User: The target is DNA topoisomerase IV from Flavobacteriaceae, possibly a single domain of it.

Target sequence: MSFKEGHFKTYLGERKDSSNLYRTKDLQIEYYRNQTDTFHIHWISNFEYELLKVNPKSKLDSIPFKVRITAIKNNYYKFRGAYQGSDFIQTGTTHIIQE

Starting antibody Fv, numbered sequentially along each chain: VH: EVQLQQSGPELVKPGASVKMSCKASGYTFTLFEMHWVKQKPGQGLEWIGYIDPADGYIKYNEKFKGKATLTSDKSSSTAYMELSSLTSEDSAVYYCARGLSFAYWGQGTLVTVSA VL: DIVMTQSPATLSVTPGDRVSLSCRASQSIYILLHWYRQKSHESPRLLIKYSTKLHSGIPSRFSGSGSGSDFTLSINSVEPEDVGVYYCQNVNYLSWTFGSGTKLEIK

Folding the sequences together gives this model.
């Protein structure tokens, strides 16, 4: 199984709720409650990728969000992410979901 | 094999309520939202709402707020929809469908509202 | 809410024809659109996800295209079992709106 395409759930920080992700070769579509966001996804390596919102609504949306995978397990990975130039670091986990 | 088994047809009077079920099997119930869709005879599909069994979050189509009530029971892997204050406009087939892809649908529950 | 407009309402074809079914969204939904076929007395069947992705088990004669507000479902060579009503669906969480459907008939 691959982390580059398919259906995933992402948990941010220590939160107990999750977002649903649908990931293709070049897109990541995210669903959280009544929000849908679509990103271009660009893999820099097997452990690093960038997200850039397809339809930005703010200046922050126009800045790439860089994600580094910090640990990989059988069906999930841990990550650290940040907008380019930002001090804020978002951590979380992303889990493979079998449809 | 993923299956969604819906409860049988209902013949009900105007003003009453009806509660129907959608029993899921073949997958982890809490990993997927359950959506409900209405189809009047000979007509198109109308989205009602969904429930996320993991945390109980519910989103309704505004048109169905006050008409439909969605619940679920994790222990039986069953989603429920209750329709209240029934009128002839509520006569339809009601489907459950597993989100996000809607690849799996129940067989539908026919509700007939008749005086 | 997003209105999904399908055309034509009914399409009569001969087996082997190449056909195209149209779906227009009242505002941009990028690629957030699914296609379904519903045969008489059956539940809808998912054909295409996210405008272009063929669902597992669906024949390769089906394909989807489009982004933004204009979408097309194509059937390369219609077969008799393709009779039914075809629905597009907005899958944006703002609404989960279906189109009115296109009925495909065999002459």
């Amino acid at each position: 199984m691959s982390f580059k395409e398919g259906h995933f759930k992402t948990y941010l920080g220590e939160r107990k709720d999750s977002s649903n992700l649908y990931r293709t070769k070049d897109l990541q579509i995210e669903y959280y409650r009544n929000q849908t966001d679509t990103f271009h996804i660009h893999w820099i390596s097997n452990f690093e990728y960038e997200l850039l919102k397809v339809n930005p609504k703010s200046k922050l949306d126009s800045i790439p969000f860089k994600v580094r995978i910090t640990a990989i397990k059988n069906n999930y990975y841990k990550f650290r992410g940040a907008y380019q130039g930002s001090d804020f670091i978002q951590t979380g986990t992303t889990h493979i979901i079998q449809e | 094999e993923v299956q969604l088994q819906q409860s049988g047809p209902e013949l009900v009077k105007p003003g009453a309520s009806v509660k129907m079920s959608c029993k899921a099997s073949g997958y982890t119930f809490t990993l997927f939202e359950m959506h409900w869709v209405k189809q009047k005879p000979g007509q198109g599909l109308e989205w009602i709402g969904y429930i996320d069994p993991a945390d109980g979050y519910i989103k309704y189509n505004e048109k169905f707020k006050g008409k439909a009530t969605l619940t679920s029971d994790k222990s039986s892997s069953t989603a429920y929809m209750e329709l209240s204050s029934l009128t002839s406009e509520d006569s339809a087939v009601y489907y459950c469908a597993r989100g996000l892809s809607f690849a799996y649908w129940g067989q539908g529950t026919l509700v007939t509202v008749s005086a | 809410d997003i209105v999904m407009t399908q055309s034509p309402a009914t399409l009569s074809v001969t087996p082997g024809d190449r056909v195209s079914l149209s779906c227009r969204a009242s505002q941009s939904i990028y690629i957030l659109l699914h296609w379904y076929r519903q045969k008489s007395h059956e539940s809808p069947r998912l054909l295409i996800k996210y405008s272009t992705k063929l669902h597992s088990g669906i024949p390769s004669r089906f394909s989807g295209s489009g982004s933004g507000s204009d979408f097309t479902l194509s059937i390369n060579s219609v077969e008799p079992e393709d009779v039914g009503v075809y629905y597009c669906q907005n899958v944006n969480y703002l609404s989960w709106t279906f189109g009115s459907g296109t009925k495909l008939e065999i002459k």

All structures and binding effects discussed here come from computation, and none from measurement.

The first mutant is heavy-chain R98S/L100I, in CDR-H3. R98 grazes the target's E99, and L100 rests against its H7, N20 and Y31. Is this a gain or a loss for binding?

Expert: A large predicted loss. The complex cannot be modelled reliably, so there are no new contacts to read. Losing the arginine may disturb the base of the loop, but this pair cannot show which mutation is responsible.

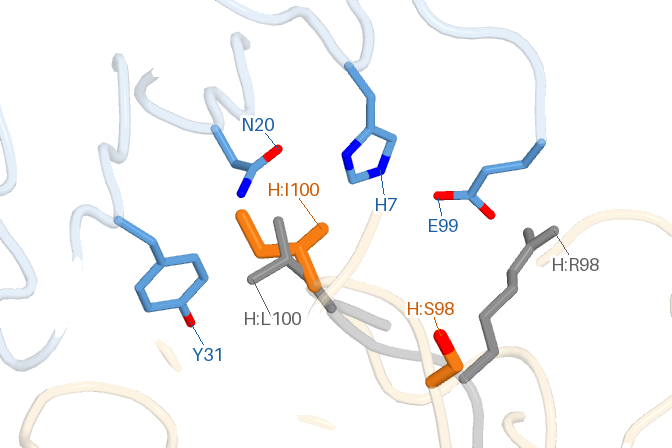
Heavy-chain R98S/L100I near target H7, N20, Y31 and E99, with old side chains in gray, new ones in orange and target residues in blue. Each close-up shows one of several predicted models, with close polar atoms joined by dashes; the text follows the consensus of the predictions, so the two can differ.

User: In the light chain, Y50 of CDR-L2 lies against target Y22 and I29 and hydrogen-bonds to Y31, while N92 only brushes T36. Does Y50I/N92Q bind more tightly than the starting design?

Expert: No, predicted binding is far weaker, and no dependable pose emerges. Isoleucine has neither tyrosine's ring nor its hydroxyl, so Y50I is the likelier cause, though it is not tested alone.

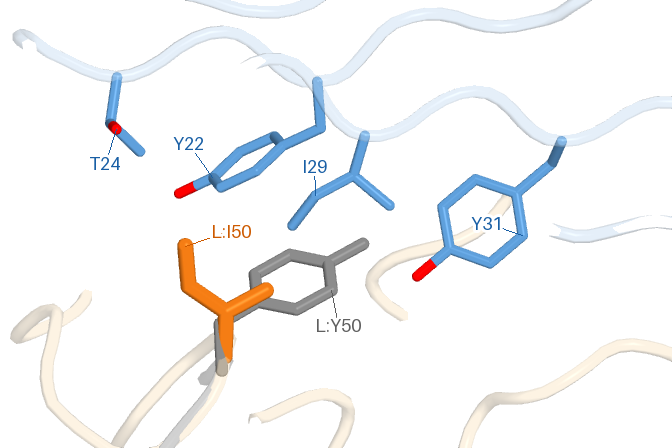
Light-chain Y50I beside target Y22, I29 and Y31.

User: Next is heavy-chain R98K with light-chain Y30K. R98 is at the edge of target E99, and Y30, in CDR-L1, covers L27, T38 and V54. Does this weaken binding?

Expert: Yes, it is predicted to be much weaker, with the binder's placement uncertain. Lysine at light-chain 30 would put a charge on a largely nonpolar patch. At heavy-chain 98 it keeps the charge but loses arginine's broad hydrogen-bonding group. Either could matter.

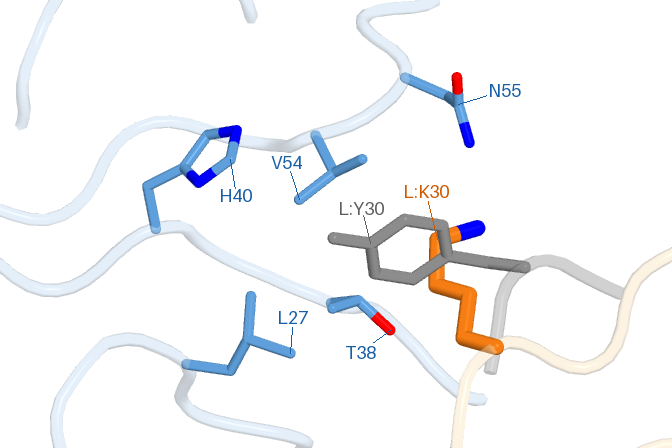
Light-chain Y30K near target L27, T38 and V54.

User: Heavy-chain S101 hydrogen-bonds to target E99, and light-chain L94, in CDR-L3, just reaches N34. Is heavy-chain S101T with light-chain L94Y a gain or a loss?

Expert: Seemingly neither, as the prediction hardly moves. T101 loses the hydrogen bond, but Y94 settles against target N34 and Q35, and heavy-chain R98 forms a salt bridge with E99. These changes may offset each other. Neither mutation is kept.

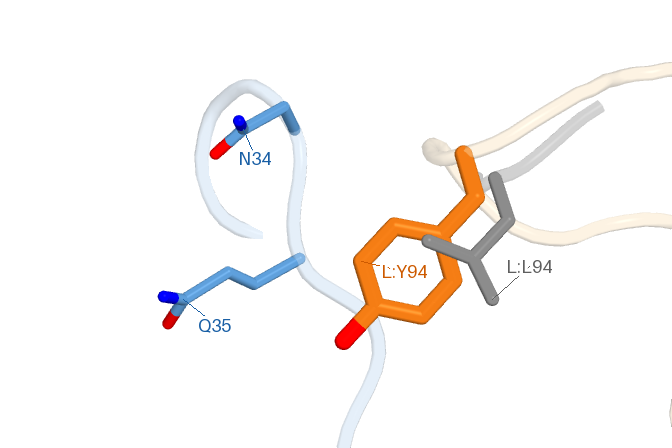
Light-chain L94Y beside target N34 and Q35.

User: Light-chain K49, a framework residue, lightly touches target Y22, and V91 in CDR-L3 skims Y31 and T36. Does K49Y/V91A bind more tightly than the running best?

Expert: No, predicted binding is weaker. Y49 leans on Y22, and the A91 backbone hydrogen-bonds to Y31. However, heavy-chain F32 and S101 both lose their hold on target E99, which may cost more than the light chain gains.

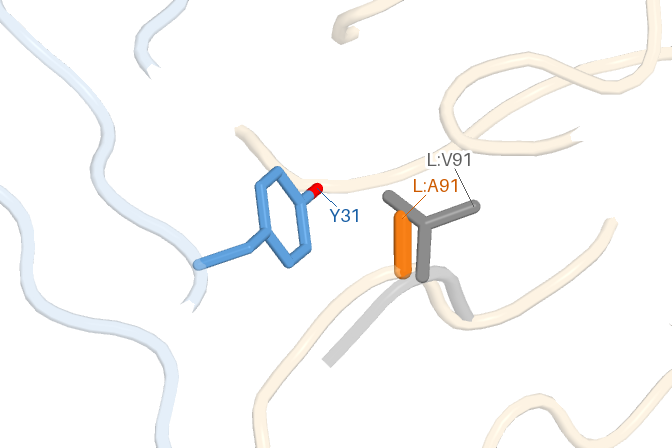
Light-chain V91A beside target Y31.

User: Heavy-chain D55, in CDR-H2, forms a salt bridge with target R33, and light-chain N92 has only marginal contact with T36. Does heavy-chain D55R with light-chain N92S make a weaker binder?

Expert: Yes, far weaker by prediction, with no trustworthy model of the complex. The charge reversal would replace a salt bridge with two arginines facing each other. That is a plausible cause, although both mutants that alter N92 fare badly, so it may contribute too.

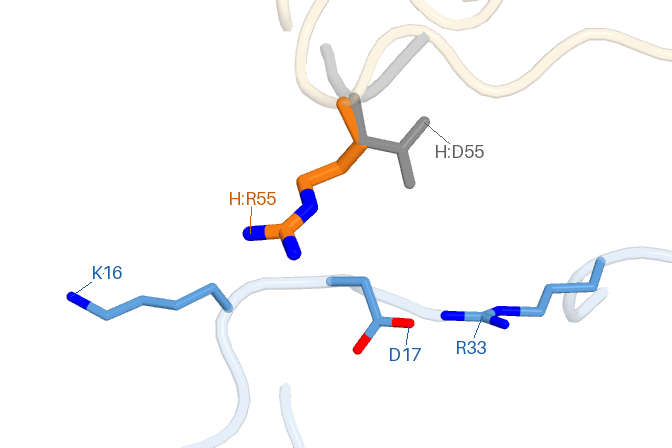
Heavy-chain D55R near target K16, D17 and R33.

User: Now consider light-chain Y30I/L94Y. Y30 sits on target L27, T38 and V54, and L94 grazes N34. Gain or loss?

Expert: A predicted gain, and this mutant becomes the running best. I30 rests on T38, while Y94 lightly touches N34, Q35 and T36. Heavy-chain F32 slips off target E99. These contacts do not explain the improvement. A compact hydrophobic residue may suit position 30, but neither mutation is isolated.

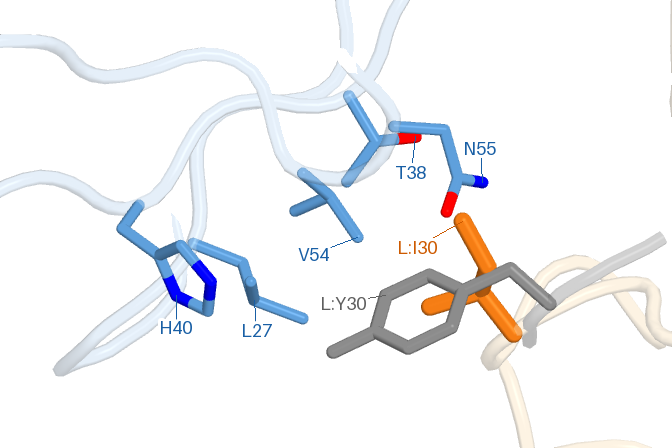
Light-chain Y30I near target L27, T38 and V54.

User: On that new background, heavy-chain E33 in CDR-H1 just reaches target N20, and light-chain I30 contacts T38. Does heavy-chain E33D with light-chain I30V bind more tightly?

Expert: No, the prediction is for weaker binding. D33 has no stable contact with the target, and V30 only brushes T38. Heavy-chain F32 also leaves target H7, although light-chain K49 gains a salt bridge to E99. Both new side chains are one carbon shorter and may simply fall short.

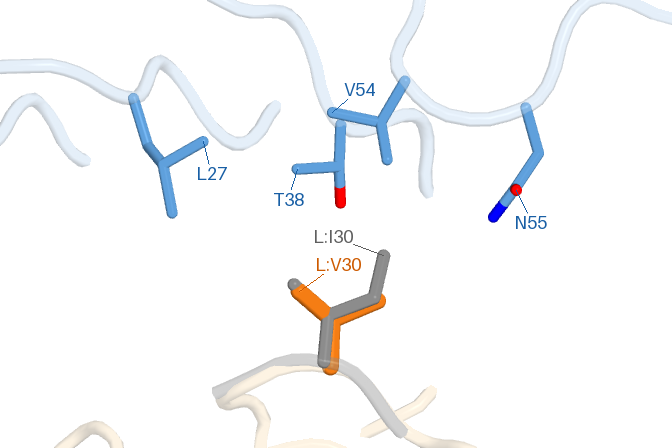
Light-chain I30V near target L27, T38 and V54.

User: Heavy-chain Y50, in CDR-H2, hydrogen-bonds to the backbone of target R33. Does Y50K weaken binding?

Expert: No, predicted binding is essentially unchanged. K50 bonds to the same backbone, which suggests that a hydrogen-bond donor with enough reach matters more here than a ring. The running best keeps its tyrosine.

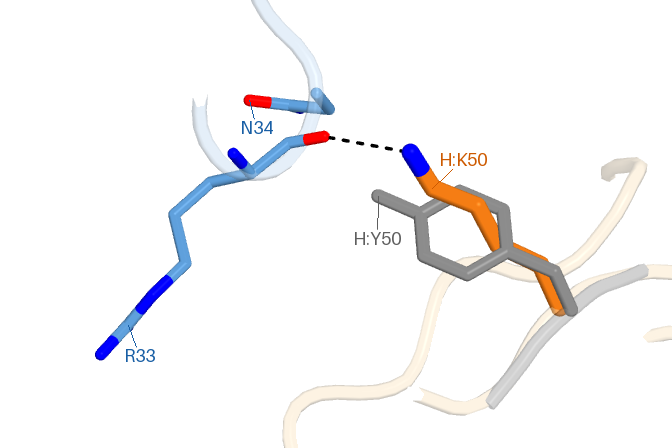
Heavy-chain Y50K beside target R33 and N34.

User: Heavy-chain F32, in CDR-H1, nestles against target H7 and I97, and S101 hydrogen-bonds to E99. Is F32L/S101D a gain or a loss?

Expert: A large loss, according to the prediction. L32 keeps I97 but loses H7, and D101 lies against H7 with no bond to E99. Leucine offers less surface than the ring, and aspartate is likely to repel the target's glutamate, so both mutations are suspect.

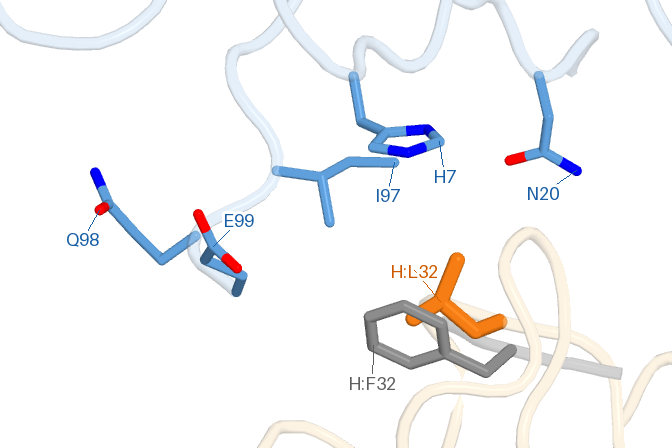
Heavy-chain F32L near target H7, I97 and E99.

User: What about heavy-chain F32W with light-chain I30R? F32 contacts target H7 and I97, and I30 contacts T38. Is binding tighter than in the running best?

Expert: No, it is predicted to be far weaker, and the modelled pose is too uncertain to read. Tryptophan may be too bulky for its site. Arginine, like the earlier lysine, would bring a positive charge to the patch under light-chain 30. The two effects cannot be separated.

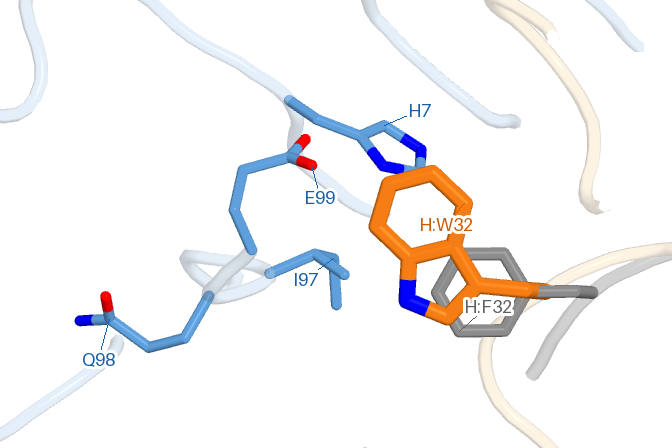
Heavy-chain F32W near target H7, I97 and E99.

User: In the running best, heavy-chain L100 lies against target N20 and Y31. Does L100I on its own make a weaker binder?

Expert: No, a stronger one by prediction, and it becomes the running best. I100 reaches H7 as well as N20 and Y31. Heavy-chain E33 gains a hydrogen bond to target N20, while heavy-chain L31 loses a backbone bond to K9. The branch nearer the backbone probably fits this site better. That points to R98S as the problem in the first mutant, though the background differs.

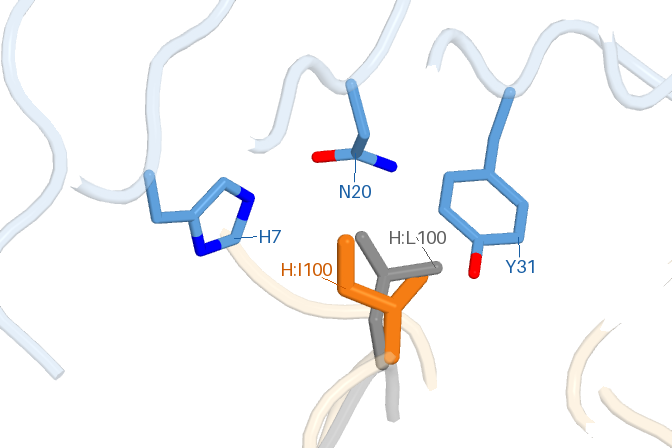
Heavy-chain L100I among target H7, N20 and Y31.

User: Heavy-chain F32 still rests on target H7 and I97. Is F32G a gain or a loss?

Expert: A large predicted loss. G32 only grazes K9. Heavy-chain R98 loses its salt bridge to E99, and light-chain I30 leaves V54. New contacts with target D17, Q98 and E99 do not compensate. This single mutation suggests that the ring helps seat the binder, consistent with the leucine and tryptophan mutants.

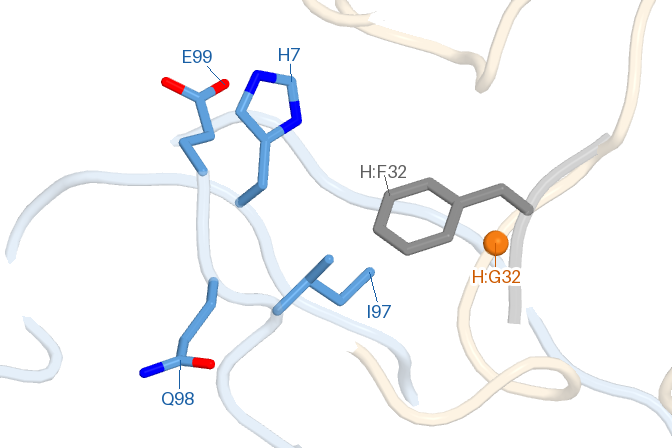
Heavy-chain F32G near target H7, I97 and E99.

User: Heavy-chain E33 now hydrogen-bonds to target N20. Does E33K bind more tightly than the running best?

Expert: No, predicted binding is much weaker. K33 makes little contact with N20. The heavy-chain R98 salt bridge to E99 and the light-chain Y50 hydrogen bond to Y31 both disappear, although some contacts form elsewhere, including a salt bridge from light-chain K49 to E99. A positive charge near target K9 may be pushing the interface out of position.

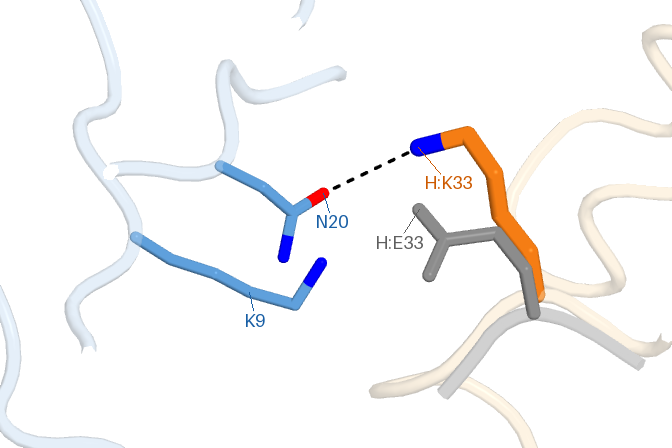
Heavy-chain E33K near target K9 and N20.

User: Take heavy-chain E33Q with light-chain L32S. E33 has its hydrogen bond to target N20, and L32, in CDR-L1, presses on I29. Does this weaken binding?

Expert: No, binding is predicted to strengthen, and this is the new running best. Q33 only brushes N20, and S32 skims I29 and Y31. The added hydrogen bonds lie elsewhere in the heavy chain: the L31 backbone to target K9, Y57 to the N34 backbone, and the S101 backbone to E99. R98 loses its salt bridge.

The pair may let the binder settle differently, though neither mutation can take the credit alone. Heavy-chain 33 apparently needs neither a negative charge nor the bond to N20.

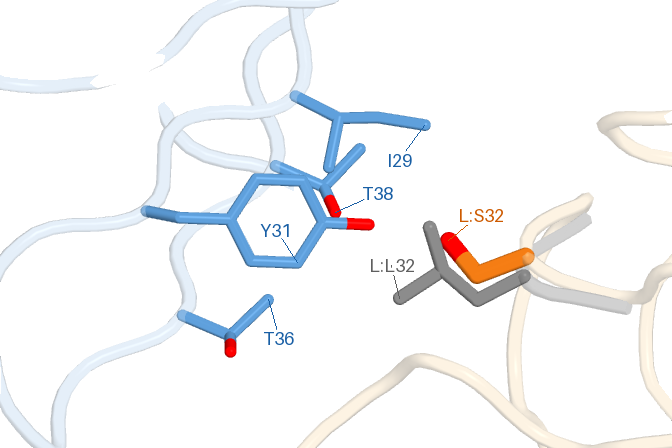
Light-chain L32S near target I29, Y31 and T36.

User: Heavy-chain Y104, at the end of CDR-H3, has slight contact with target E99. Is Y104F a gain or a loss?

Expert: Seemingly a wash in the prediction. F104 touches E99 just as lightly, so the hydroxyl probably contributes little. The mutation is not kept.

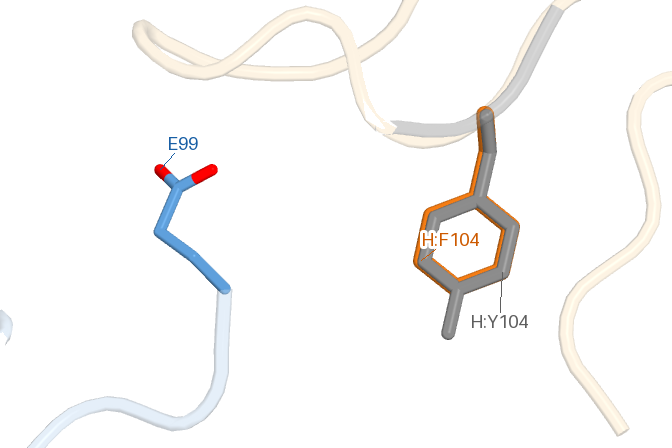
Heavy-chain Y104F near target E99.

User: Which design is best overall, and what does this target want from a binder?

Expert: The best carries heavy-chain E33Q/L100I and light-chain Y30I/L32S/L94Y. It is predicted to bind far better than the start, and its interface is modelled with confidence.

Final sequence: VH: EVQLQQSGPELVKPGASVKMSCKASGYTFTLFQMHWVKQKPGQGLEWIGYIDPADGYIKYNEKFKGKATLTSDKSSSTAYMELSSLTSEDSAVYYCARGISFAYWGQGTLVTVSA VL: DIVMTQSPATLSVTPGDRVSLSCRASQSIIISLHWYRQKSHESPRLLIKYSTKLHSGIPSRFSGSGSGSDFTLSINSVEPEDVGVYYCQNVNYYSWTFGSGTKLEIK

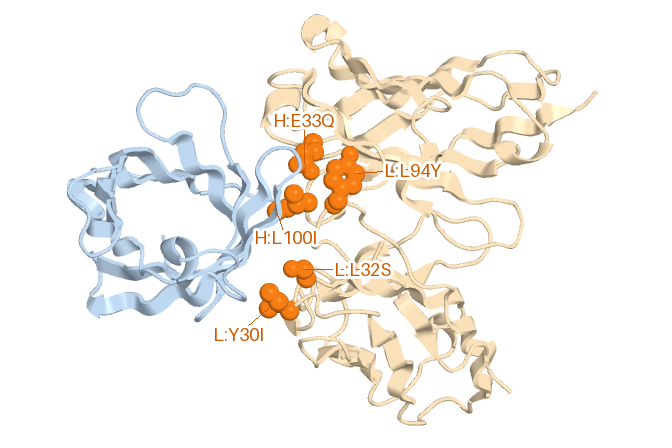
The final complex, with the target in pale blue, the binder in pale orange and the mutated side chains as orange spheres.

In the heavy chain, the predictions most clearly favor isoleucine at 100, against target H7, N20 and Y31, and phenylalanine at 32, which ends up against I97, Q98 and E99. They also support keeping R98 and a small hydroxyl residue at 101 by target E99, and D55 opposite R33. Position 50 accepts tyrosine or lysine as a hydrogen-bond donor, and position 104 accepts tyrosine or phenylalanine.

In the light chain, they favor Y50 against target Y22, I29 and Y31, and isoleucine at 30 over T38 and V54. S32 and Y94, like heavy-chain Q33, are supported only as parts of pairs. W96 contacts target Y31 in both the starting and final models, but is untested.

The predictions argue most directly against removing the heavy-chain F32 ring or placing lysine at heavy-chain 33. Paired mutants also warn against a positive charge at light-chain 30 or heavy-chain 55, an acid at heavy-chain 101, and shorter side chains at heavy-chain 33 and light-chain 30.